# Side-chain replacements in a nanobody against a MarR-type protein

The target is an HTH marR-type domain-containing protein from an unclassified Novosphingobium, and the sequence used may be just one domain of it.

Target sequence: MFGEPAWDMLLELFVMRMQGSRVRIKNACIAASVPATTALRWIGLLEEHGLIIRSDDTVDHRVRWIELTDQAFHTMYDLLLEQALNDRAAAAADEPGERARSSAGGRR

Starting nanobody: QVQLQESGGGLVQAGGSLRLSCTVSGRISSRSAMGWFRQAAGKGREFVAAMRWGGSLGYHTDSVKGRFTISKDSAKNTMYLQMNSLKPEDTAVYYCAHGEGPFPFQISELYDNWGQGTQVTVSS

Residues are numbered sequentially along each chain, not by an antibody scheme. All structures and effects on binding here are computed from a modelled interface, and none is measured.

The starting design sits on a largely helical surface. Its CDR3 makes mostly nonpolar contacts: F103 lies among the target's W7, L10, A72, T75, M76 and L79, while P102, P104, F105, Q106 and I107 cover the target's W7, L46, H49, L51 and L79. CDR2 follows the target helix from T75 to N86, where the nanobody's R52, G54 and S56 make hydrogen bonds and its L57 and Y59 rest against the surface.

Each mutant is built on the baseline, the best design so far, and compared with it.

## CDR1, CDR2 and the start of CDR3

R31Y, in CDR1, is predicted to weaken binding. The nanobody's R31 has no steady target contact, and the tyrosine mutant cannot be placed with confidence, so the contacts do not explain the loss.

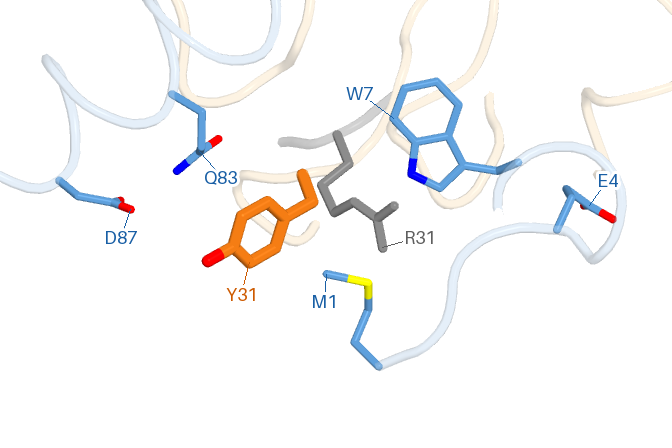
R31Y near the target's W7, Q83 and D87, with the old side chain gray, the new one orange and target residues blue. Here and below, any dashes link polar atoms that lie close in one sampled model; the discussion ignores those that don't recur across predictions.

Y59W/G101S, spanning CDR2 and CDR3, is also predicted to weaken binding. The nanobody's Y59 rests on the target's T75 and L79, and G101 grazes the target's F2. The mutant's pose is uncertain. A larger ring or the loss of glycine's backbone freedom could be responsible, and this pair cannot separate them.

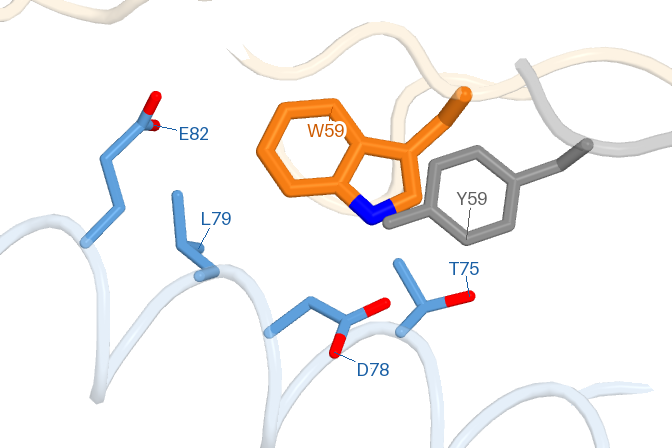
Y59W with the target's T75, D78, L79 and E82.

L57R/E100R is predicted to strengthen binding and becomes the baseline. In CDR2, L57 lay against the target's acidic D78 and E82, whereas R57 packs against D78 and forms a salt bridge with it. In CDR3, E100 touched the target's M1, and R100 only brushes its E4. The nanobody's R52 loses contact with the target's L79. Both replacements add positive charge near acidic residues, a plausible benefit, but neither is tested alone.

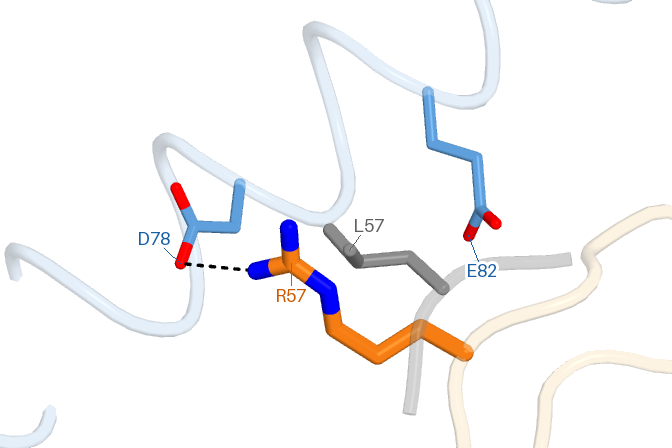
L57R with the target's D78 and E82.

## CDR3 beside the target's L45, L46 and H49

With I107W, predicted binding weakens sharply. The CDR3 isoleucine fits against the target's L46 and H49, and no reliable pose emerges with tryptophan. The site is probably too snug for a broad, rigid ring.

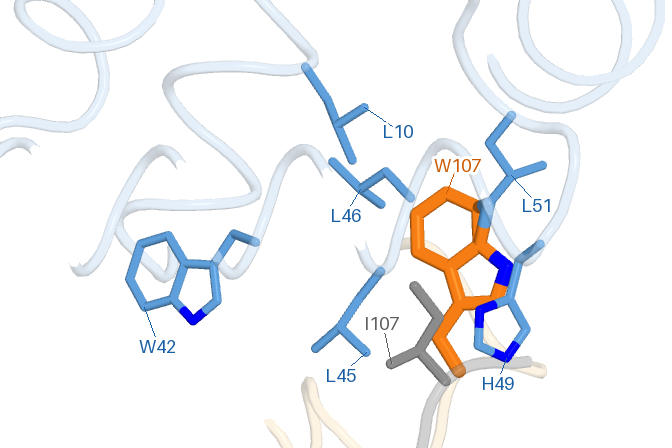
I107W with the target's W42, L45, L46, H49 and L51.

R52N/E109W is predicted to weaken binding greatly. In the baseline, R52 of CDR2 forms a salt bridge with the target's E82 and leans on its Q83, while E109 of CDR3 lies against the target's L45. The mutant has no dependable placement. Asparagine cannot keep the salt bridge and tryptophan adds considerable bulk, so either might be the cause.

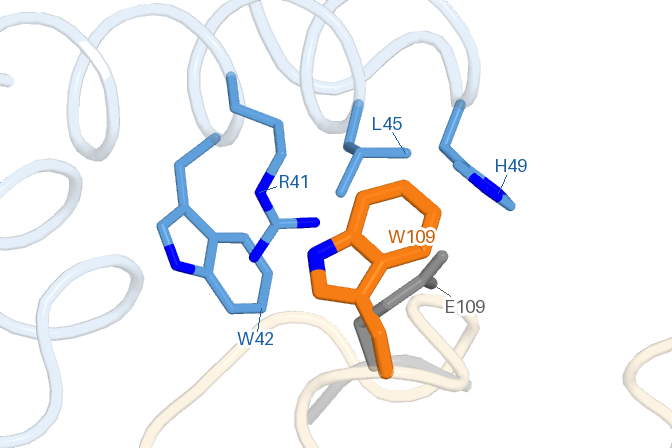
E109W, laid onto the earlier design's pose, with the target's R41, W42, L45 and H49.

## CDR2 beside the target's E82 and N86

G55K is predicted to weaken binding severely. The nanobody's G55 makes only glancing contact with the target's E82 and N86, and the lysine mutant's position is unresolved. The contacts offer no explanation, but a nearby acid evidently does not guarantee that a positive charge will help.

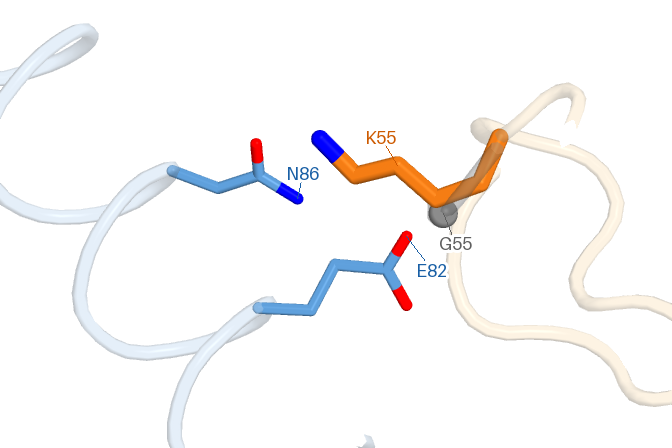
G55K with the target's E82 and N86.

G55Y/R100N leaves predicted binding about the same, and the baseline stays. Y55 lies against the target's E82, Q83 and N86, while N100 brushes the target's E4 as arginine did. The nanobody's R52 shifts its packing from the target's Q83 to L79, hydrogen bonding to the L79 backbone. Meanwhile, the nanobody's G54 loses its backbone hydrogen bond to the target's N86, and F103 leaves the target's L51. Gains and losses may cancel. Since tyrosine is accommodated here, lack of room is an unlikely explanation for the lysine result.

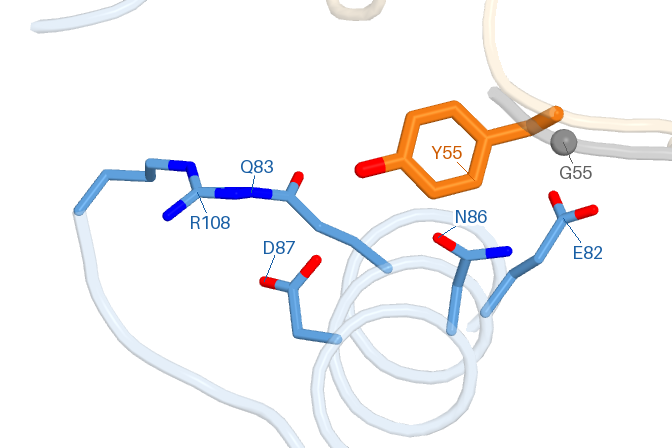
G55Y with the target's E82, Q83, N86 and D87.

## Along CDR3, with R31 of CDR1

For P102K/I107M, the prediction is much weaker binding. The nanobody's P102 sits against the target's W7, and I107 against its L46 and H49. The model finds no convincing pose for the mutant. Lysine gives up proline's rigidity and brings charge to an aromatic contact, while methionine lacks isoleucine's branched shape. Either could matter.

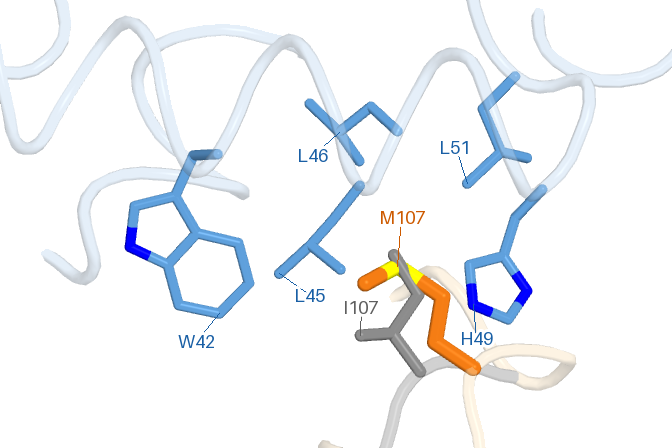
I107M with the target's W42, L45, L46, H49 and L51.

E109Y is predicted to weaken binding substantially. The glutamate lies against the target's L45, and the tyrosine mutant cannot be positioned reliably. An aromatic ring might seem a better partner for leucine, yet both mutants with one here fare poorly. Bulk or the lost negative charge may be the reason.

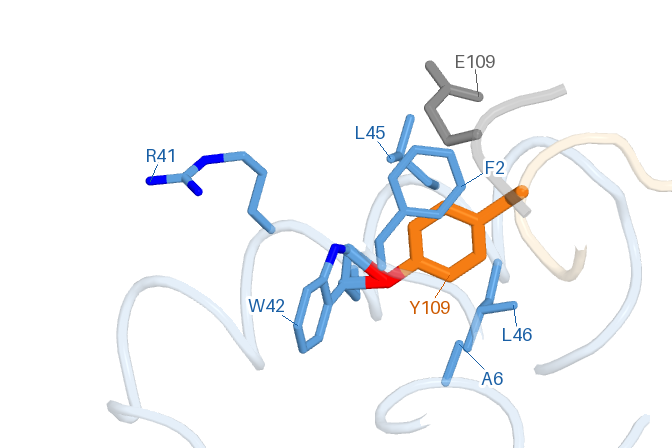
E109Y with the target's R41, W42, L45 and L46.

R100T makes no appreciable difference to predicted binding and is not kept. Threonine hydrogen bonds to the target's E4, which arginine only skimmed. Together with the asparagine mutant, this suggests that nanobody position 100 accepts various polar side chains and does not need a positive charge.

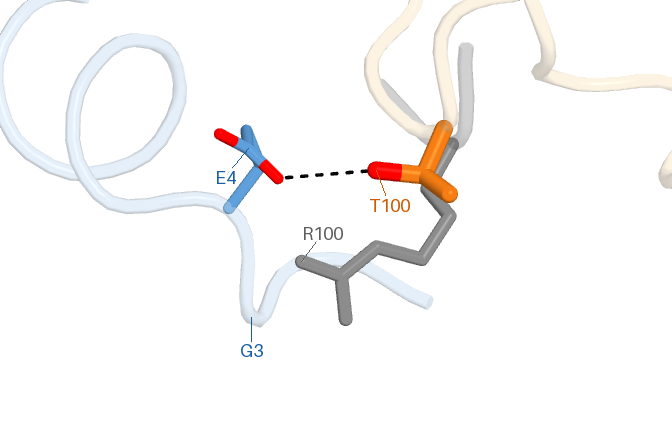
R100T with the target's G3 and E4.

R31K/F105I is predicted to weaken binding markedly. In this baseline, the nanobody's R31 rests on the target's Q83, and F105 on its T75. The mutant's binding arrangement is uncertain. Both replacements look conservative, but lysine lacks arginine's flat hydrogen-bonding head and isoleucine lacks phenylalanine's ring. Their effects cannot be told apart.

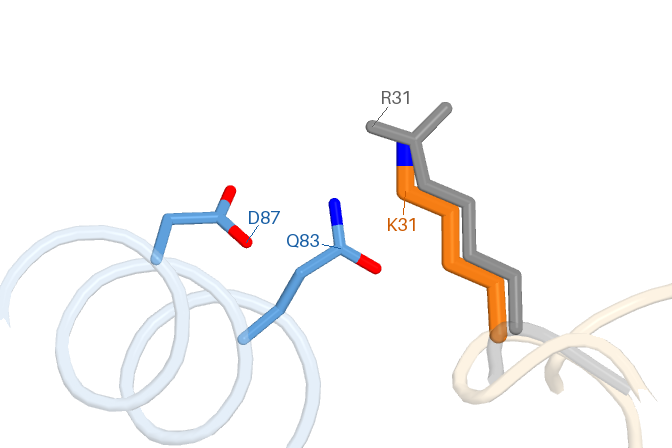
R31K with the target's Q83 and D87.

P104M brings a large predicted weakening of binding. The proline nestles against the target's L10 and L51, and the methionine mutant settles into no trustworthy pose. Methionine is also nonpolar, so proline's compact shape or its hold on the CDR3 backbone is probably what counts.

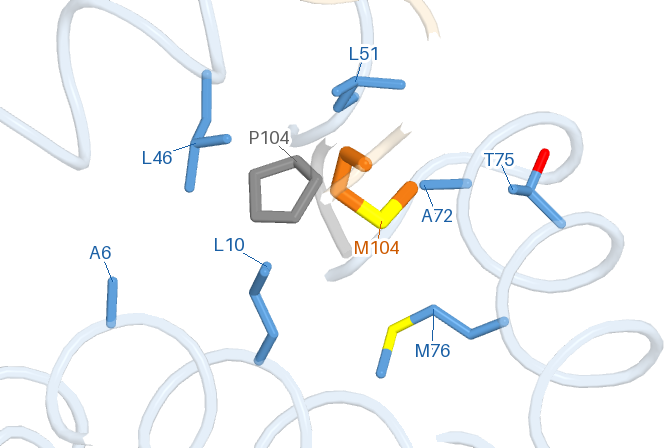
P104M with the target's L10, L46, L51 and T75.

Q106L, too, is predicted to weaken binding greatly. The glutamine lies on the target's L51, and with leucine the complex is not confidently modelled. That contact alone does not account for the loss, though the polar amide may suit a partly exposed position.

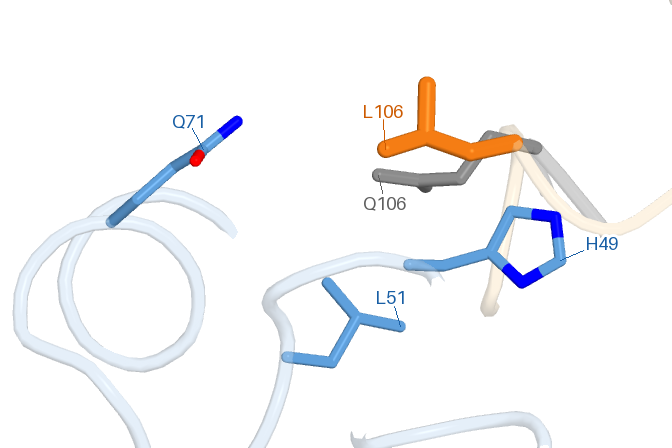
Q106L with the target's H49, L51 and Q71.

## The flanks of CDR3, with Y59 of CDR2

G99R is predicted to strengthen binding greatly, and the baseline now carries it along with L57R/E100R. The glycine had no steady contact with the target, whereas arginine reaches the target's E4 and forms a salt bridge. The nanobody's F105 loses contact with the target's T75, but the new charge pair probably outweighs that.

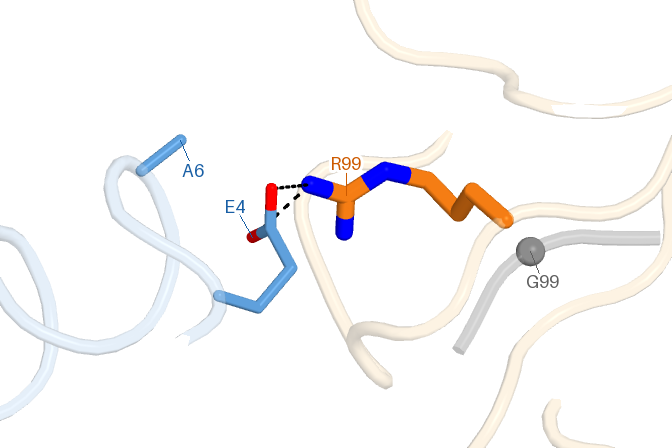
G99R with the target's E4 and A6.

Y59W, this time alone, is predicted to weaken binding sharply. Tryptophan still rests on the target's T75 and L79, but other contacts move. The nanobody's P104 leaves the target's L10 and L51 for T75 and L79, F105 picks up the target's A6, and S56 loses a hydrogen bond to the target's E82. The larger ring appears to keep its own contacts at the cost of unseating CDR3.

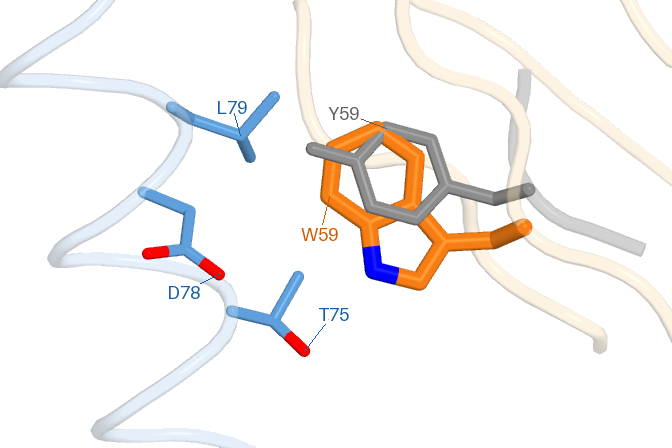
Y59W with the target's T75, D78 and L79.

Under G101S/L110K, predicted binding becomes far weaker. The nanobody's G101 lightly touches the target's E4 and W7, and L110 lies against its A6 and W42. No clear pose is found for the mutant. A charge on that nonpolar patch is likely to be costly, but serine could also strain the loop, and neither replacement is isolated.

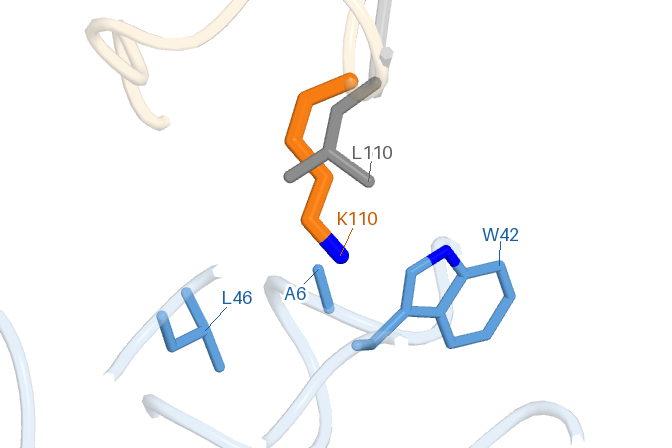
L110K, laid onto the earlier design's pose, with the target's A6, W42 and L46.

L110M is predicted to strengthen binding and is carried forward. Methionine keeps leucine's contacts with the target's A6 and W42 and extends to its L45 and L46. Elsewhere, the nanobody's R52 gains a hydrogen bond to the target's N86, while F103 and F105 regain the target's A72 and T75, respectively. Hydrogen bonds from the nanobody's G54 backbone to the target's N86, and from S56 to the target's E82, are lost. A longer, flexible, uncharged side chain seems to fill this patch better.

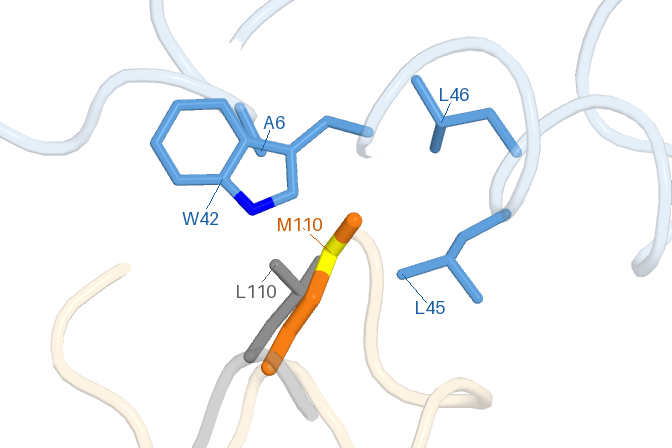
L110M with the target's A6, W42, L45 and L46.

## The resulting complex

The best design is L57R/G99R/E100R/L110M. It has a confidently modelled interface and is predicted to bind far more strongly than the starting nanobody.

Final nanobody: QVQLQESGGGLVQAGGSLRLSCTVSGRISSRSAMGWFRQAAGKGREFVAAMRWGGSRGYHTDSVKGRFTISKDSAKNTMYLQMNSLKPEDTAVYYCAHRRGPFPFQISEMYDNWGQGTQVTVSS

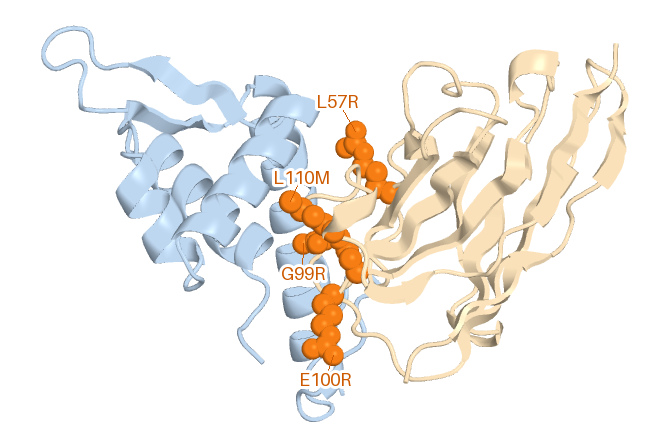
The whole final complex, with the target pale blue, the nanobody pale orange and the side chains that differ from the start as orange spheres.

## What this target wants from a binder

The predictions favor a closely fitted nonpolar center. The nanobody's F103 lies among the target's W7, L10, L51, A72, T75, M76 and L79, supported by P102, P104 and F105. Beside it, the models favor compact I107 against the target's L45, L46 and H49, flexible M110 over its A6, W42, L45 and L46, and Y59 on its T75 and L79.

Around that center, they favor arginines that reach the target's acids: nanobody R99 to E4, R57 to D78, R52 to E82 and R31 to D87. Of these pairings, the one made by R99 has the clearest support from a single replacement. Nanobody position 100 tolerates several polar residues.

On the nanobody, the predictions argue against tryptophan at 59 or 107, tyrosine at 31 or 109, lysine at 55, methionine at 104 and leucine at 106. Lysine at 102 or 110 and serine at 101 are suspect, though tested only in pairs. Added bulk or hydrophobicity is not enough in these models, which favor side chains that reach a suitable partner while leaving CDR3 seated.